Substitutions in a helical minibinder against a Rap1a immunity protein domain

The starting design is a 72-residue minibinder that lays two helices against a Rap1a immunity protein domain-containing protein from Alphaproteobacteria. All structures and binding outcomes here come from computation, not measurement.

Target sequence: MRRGSICLPLAALFAAAMSSPASAASGDMTVATFLSKYDALLKKGLFALGSADAKLLKAEGEAAGEAYSARLRADKAAGRAPHSCPPPRGRLSQNEFIRGVQQYPSASRGQVTLKMAVADLMRKKFPC

Starting design: MKKKKKKKKKEAKKMLKDEHEEYQEHQREYEEALENGDDDRALDLFMKGIMNEFFSGGDKDLYEKEMKKLNE

The two are predicted to dock like this:
Amino acid sequence: MRRGSICLPLAALFAAAMSSPASAASGDMTVATFLSKYDALLKKGLFALGSADAKLLKAEGEAAGEAYSARLRADKAAGRAPHSCPPPRGRLSQNEFIRGVQQYPSASRGQVTLKMAVADLMRKKFPC
Amino acid sequence: MKKKKKKKKKEAKKMLKDEHEEYQEHQREYEEALENGDDDRALDLFMKGIMNEFFSGGDKDLYEKEMKKLNE
């Protein structure tokens, strides 16, 4: 039952150190916050090169996308039906993504995360 | 006044170029996965790159338009 302590302490410390940045890029940003920041960046033009909000929106969207592909992989590995059926060369335009996050009533947007919005959008665009 | 504006443009050009180079590397990996028939990796790269077209470095036409503005 007992393994050498060398692997356990190092792995735990490394994981804990890496998790601090993960809280800032979780994909749990709400649609309300995303749209508020997106609209502000549009008014600045150039999508505000290098701004903290532009980097945050990029990181949150990437995290939501990563969570969704992980979901599809886990379902496939478990033999479960896939949530959506994207082709290998799938594409989402900026307009499609924005319409997807705008689909929620304004009153609900504070309760919908980017993870949830990406999943809904993928199921809508790429049904099985 | 003119020096400050020129310095700001130089910094913006570097950031846009760096973002575009990151996009190009991502696209090379994505096309490689597609060519190899590695559909799981291609899906991962597609989903990781879901935000690429929002940023000026991640679309060739947008990159060229924004770079042109910075050169004016």

Helix 2 supplies the hydrophobic core: binder F46, M47, I50, M51, F54 and F55 cover a surface that includes target Y38, Y68, L92, F97 and M122. Around it, binder E22, E31, D40, D44 and E53 form salt bridges with target K58, R89, K76, R73 and R91, respectively. Each step modifies the current lead, the best binder so far, and is judged against it.

Step 1. E53I/F54Y/S56K alters helix 2, where E53 pairs with target R91, F54 nestles among target Y38, Q94, F97 and I98, and S56 grazes target L49. Predicted affinity falls sharply. The pose shifts, with I53 against target F34 and L57 and Y54 against target K58. Losing the salt bridges to target R91 and K76, along with the phenylalanine's packing, probably outweighs these new contacts.

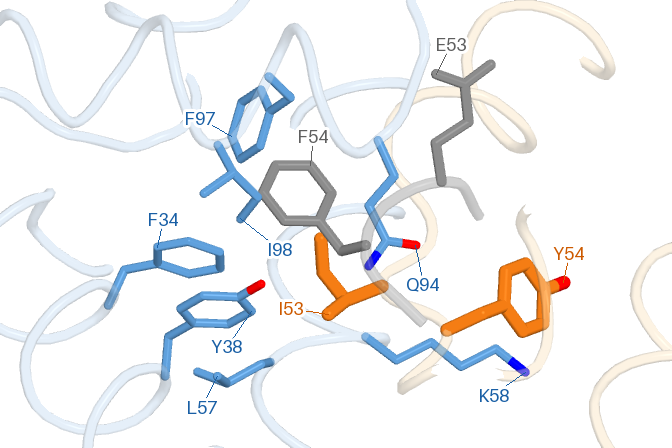
E53I/F54Y near target Y38, K58 and F97, with the old binder overlaid on the new pose (old side chains gray, new orange, target residues blue). Throughout, dashed lines are the polar contacts of just the one model drawn; a bond that most other predictions lack is treated as absent in the text.

Step 2. In H20Y/Y30K/D39E, H20 has no stable partner, while Y30 hydrogen-bonds to the backbone of target P88 and D39 rests on that proline. The calculation disfavors the set. Neither Y20 nor E39 holds a contact, and K30 lies near target R91, suggesting a cost from lost loop contacts and possibly charge repulsion.

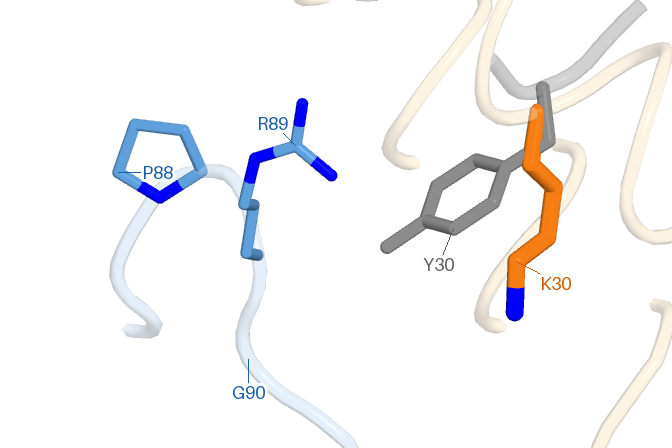
Y30K beside target P88, R89 and G90.

Step 3. K8L/G58M/D59Y replaces three residues that make no lasting contact with the target. Predicted binding is improved, and this becomes the current lead. On helix 1, L8 meets target L46 and F47. On helix 2, M58 reaches target Y38, while Y59 lies against target L49 and hydrogen-bonds to the target G50 backbone. Wider hydrophobic coverage likely helps, though no single substitution can be credited.

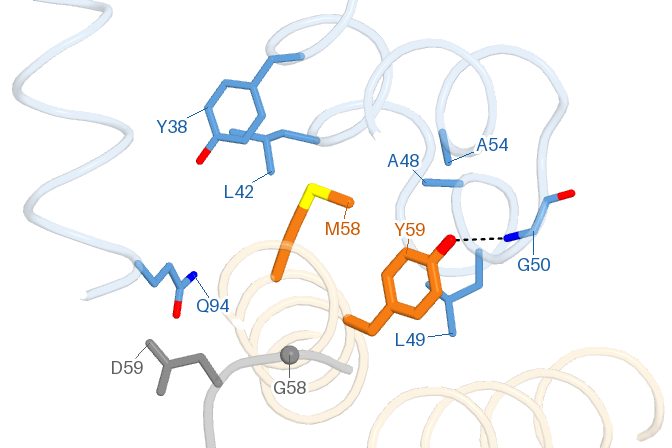
G58M/D59Y near target Y38, L49 and G50, with the old binder overlaid on the new pose.

Step 4. Y23L/L34M/F55V/Y59M changes the unengaged Y23, L34 on target P88 and R89, F55 on target A54, L57 and K58, and the newly placed Y59. Predicted affinity is lower. M34 keeps only target P88, V55 only target K58, and M59 only target L49. The smaller valine and the missing tyrosine hydroxyl are plausible causes.

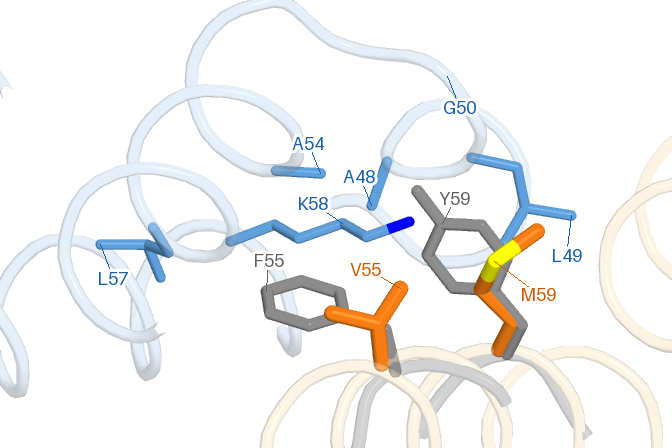
F55V/Y59M near target L49, G50, A54 and K58.

Step 5. A12D/M51W/D61E affects A12 on target L46, M51 on target G61, E62 and F97, and D61, which hydrogen-bonds to target Q94. The combination is expected to hurt considerably. W51 adds a hydrogen bond to the target G61 backbone, but binder I50 loses target F97, and E61 scarcely reaches target Q94. Tryptophan may crowd the core, and D12 places a probably unwelcome charge against target L49.

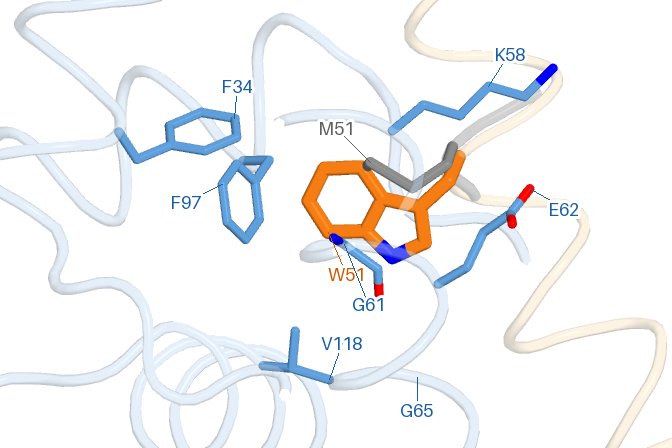
M51W among target F34, G61, E62 and F97.

Step 6. E53Q/M58S/Y63W replaces the partners of target R91 and Y38, plus a tyrosine that brushes target L46. Predicted binding is greatly reduced. S58 hydrogen-bonds to target Y38 and Q94, and W63 leans on target L46. These gains apparently cannot offset losing both the salt bridge to target R91 and binder Y59's bond to the target backbone.

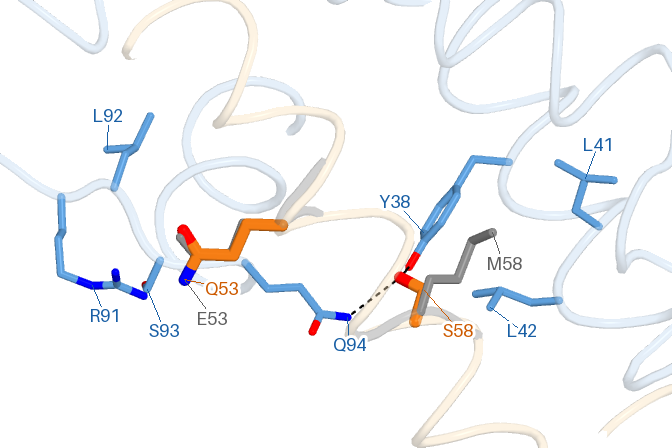
E53Q/M58S near target Y38, R91 and Q94.

Step 7. D40N neutralizes a helix 2 residue that touches target R73 and pairs with target K76. Predicted binding is essentially unchanged, so the current lead stays. N40 keeps the R73 contact without the salt bridge, which therefore seems dispensable.

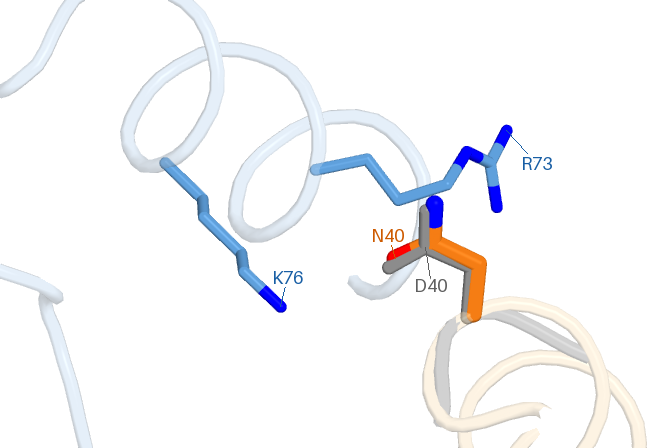
D40N beside target R73 and K76.

Step 8. D40A/D44T/M51Y/Y63V removes the acids paired with target K76 and R73, the core methionine, and the tyrosine near target L46. Predicted affinity is much lower. T44 hydrogen-bonds to target S69 and R73 but forms no salt bridge, and Y51 misses target F97. Since neutralizing binder D40 alone is tolerated, positions 44 and 51 are the likelier causes.

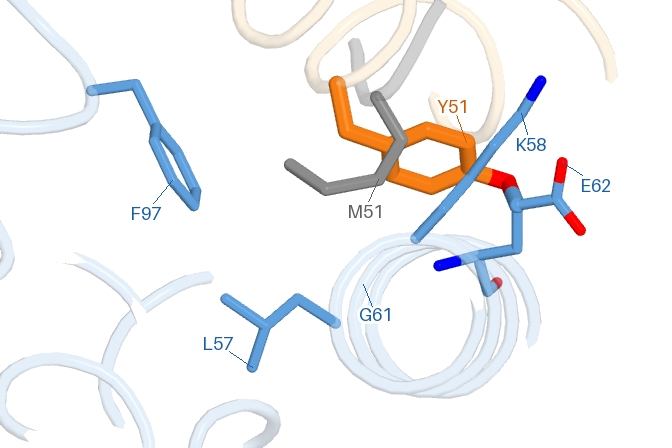
M51Y near target G61, E62 and F97.

Step 9. G57K adds a side chain where helix 2 only skims target Q94. Predicted affinity rises, and the substitution is carried forward. K57 lies against Q94, which gains a backbone hydrogen bond with binder F54 and loses its bond with binder D61. No new salt bridge appears, so the benefit may come from packing and lysine's greater helix propensity.

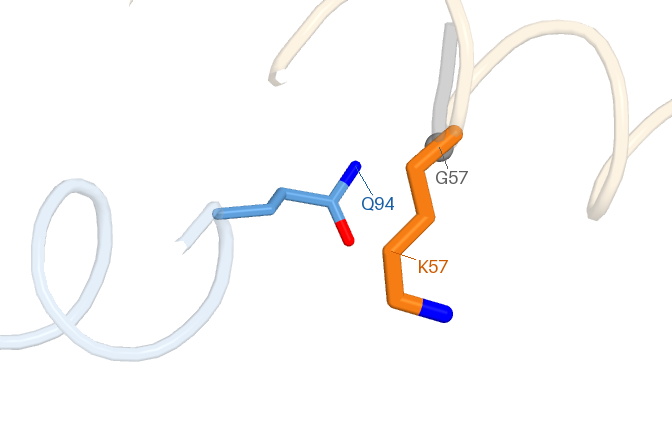
G57K beside target Q94.

Step 10. L8K/I50F/E53G/L62M alters L8 on target L46 and F47, I50 on target L92 and F97, E53 opposite target R91, and L62 on target L42 and L49. The set is strongly disfavored by the calculation. F50 retains both partners and M62 reaches target L41, L42, G45 and A48, but G53 makes no stable contact. Glycine removes the salt bridge and may also loosen the helix.

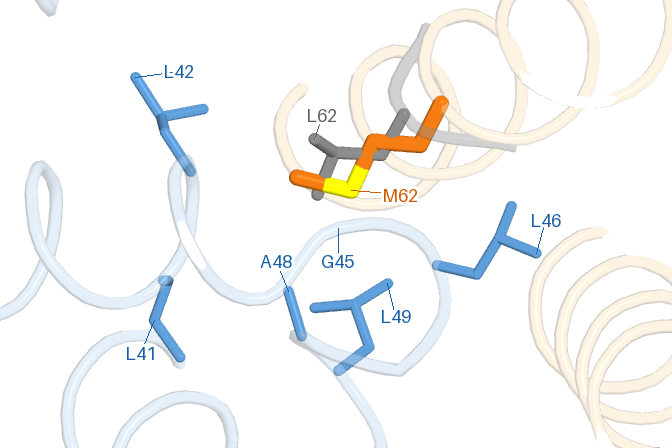
L62M among target L41, L42, G45 and A48.

Step 11. H20Y/K48V/N71D changes two residues without stable contacts and K48, which touches target E62 and pairs with target E66. Predicted affinity holds about level, and the set is not kept. V48 rests against both glutamates, suggesting that packing can stand in for this salt bridge.

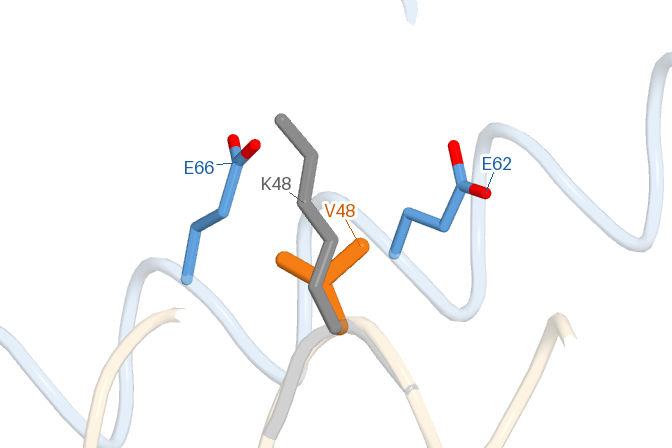
K48V beside target E62 and E66.

Step 12. E19K/M51A/E53Q replaces the acids paired with target K58 and R91, and the methionine reaching target F97. Predicted binding is reduced. K19 disengages, Q53 touches target Q94 instead, and A51 keeps only target G61 and E62. Two lost salt bridges and an underfilled core could each contribute.

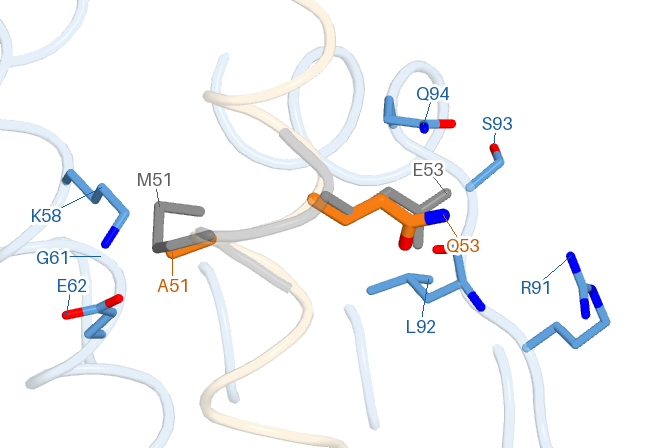
M51A/E53Q near target G61, E62, R91 and Q94.

Step 13. E19K/H26N/M58T/Y59F involves the same partner of target K58, the unengaged H26, M58 on target Y38 and L42, and Y59 on target L49, G50 and A54. Predicted affinity falls. T58 hydrogen-bonds to target Q94, while F59 preserves the ring's packing but cannot bond to the target G50 backbone. That loss and the broken salt bridge at binder position 19 are plausible reasons.

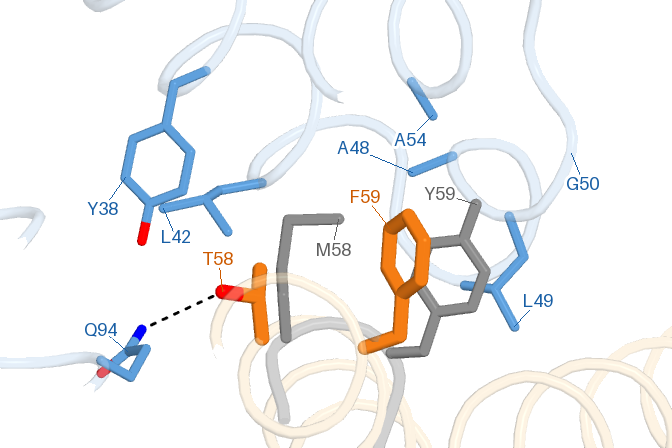
M58T/Y59F near target Y38, L49, G50 and Q94.

Step 14. M15H/H26N/Y30K/K48V changes M15 on target L49 and G50, the free H26, Y30, now bonded to the target R89 backbone, and K48 beside target E62 and E66. The calculation favors this set, making it the current lead. H15 and V48 keep their predecessors' neighbors, K30 grazes target G90, and binder N52 switches its hydrogen bond from target K58 to E62. These contacts do not clearly explain the gain, although K30 shows none of the like-charge contact seen in step 2.

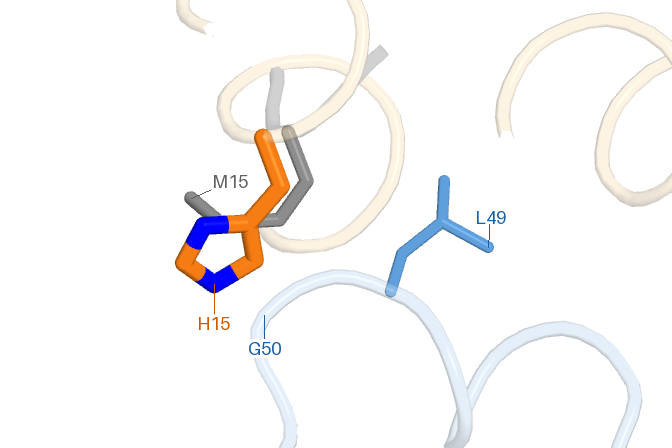
M15H beside target L49 and G50.

Step 15. L8K/H15M/L43I/M58T reverts two helix 1 residues facing the target's L46–G50 stretch, and replaces L43 on target S69 and L72 and M58 on target Y38 and L42. Predicted binding is about the same, leaving the current lead in place. K8 and M15 keep the same partners, I43 moves to target P86 and P88, and T58 hydrogen-bonds to target Y38 and Q94. Binder L8 and M58 thus appear replaceable in this setting.

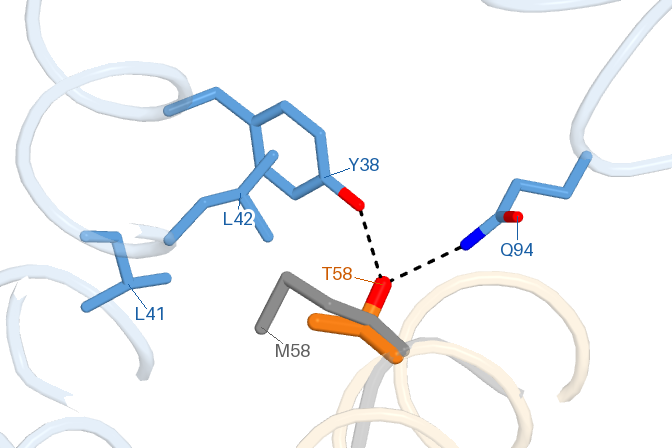
M58T near target Y38, L42 and Q94.

Step 16. L34Y enlarges a helix 1 residue lying on target P88 and R89. It is expected neither to help nor to hurt appreciably, and is not adopted. Y34 keeps both contacts and adds a hydrogen bond to the R89 backbone, which may merely replace one with water.

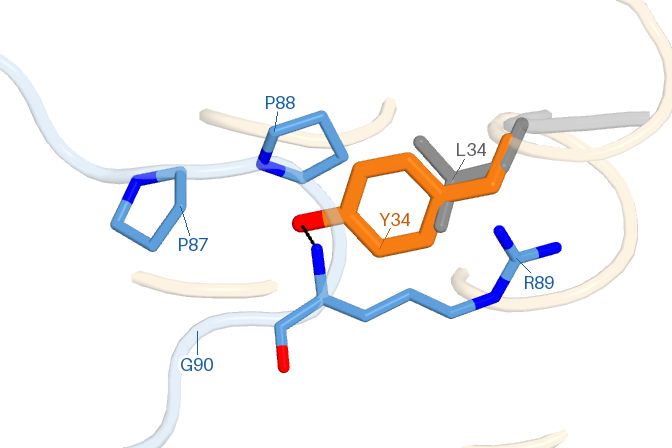
L34Y beside target P88 and R89.

The best design comes from step 14 and carries K8L/M15H/H26N/Y30K/K48V/G57K/G58M/D59Y. Its predicted affinity is far higher than the starting design's, and its interface is modelled with confidence.

Final design: MKKKKKKLKKEAKKHLKDEHEEYQENQREKEEALENGDDDRALDLFMVGIMNEFFSKMYKDLYEKEMKKLNE

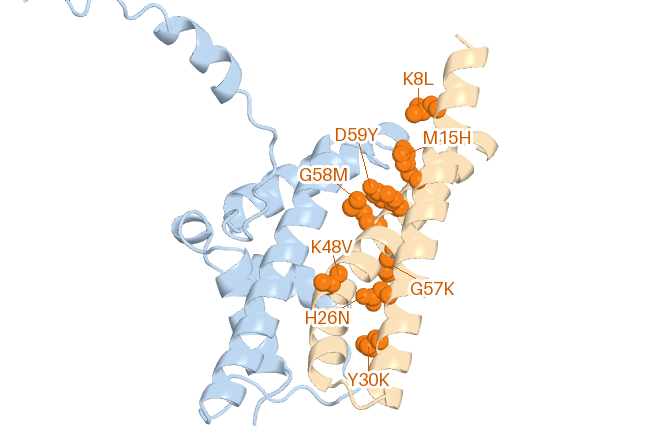
The final complex, with the target pale blue, the binder pale orange, and side chains that differ from the start as orange spheres.

The predictions favor a hydrophobic helix 2 face built from binder F46, M47, I50, M51, F54 and F55. Flexible methionine seems to suit position 51, since sets containing tryptophan, tyrosine or alanine there all fare worse. Every set that removes binder E53, the partner of target R91, is also disfavored, as are those removing binder E19 or D44. These preferences are inferred from combined substitutions, and only lysine in place of glycine at 57 shows a benefit in isolation.

The predictions also favor covering target Y38 and the L46–G50 stretch, with tyrosine at binder position 59 offering both a ring and a hydrogen bond to the target backbone. Binder positions 8, 34, 40, 48 and 58 tolerate some variation. The changes to avoid are resizing the core side chains, placing an acid at position 12 against the target's leucines, and giving up the acids at 19, 44 and 53.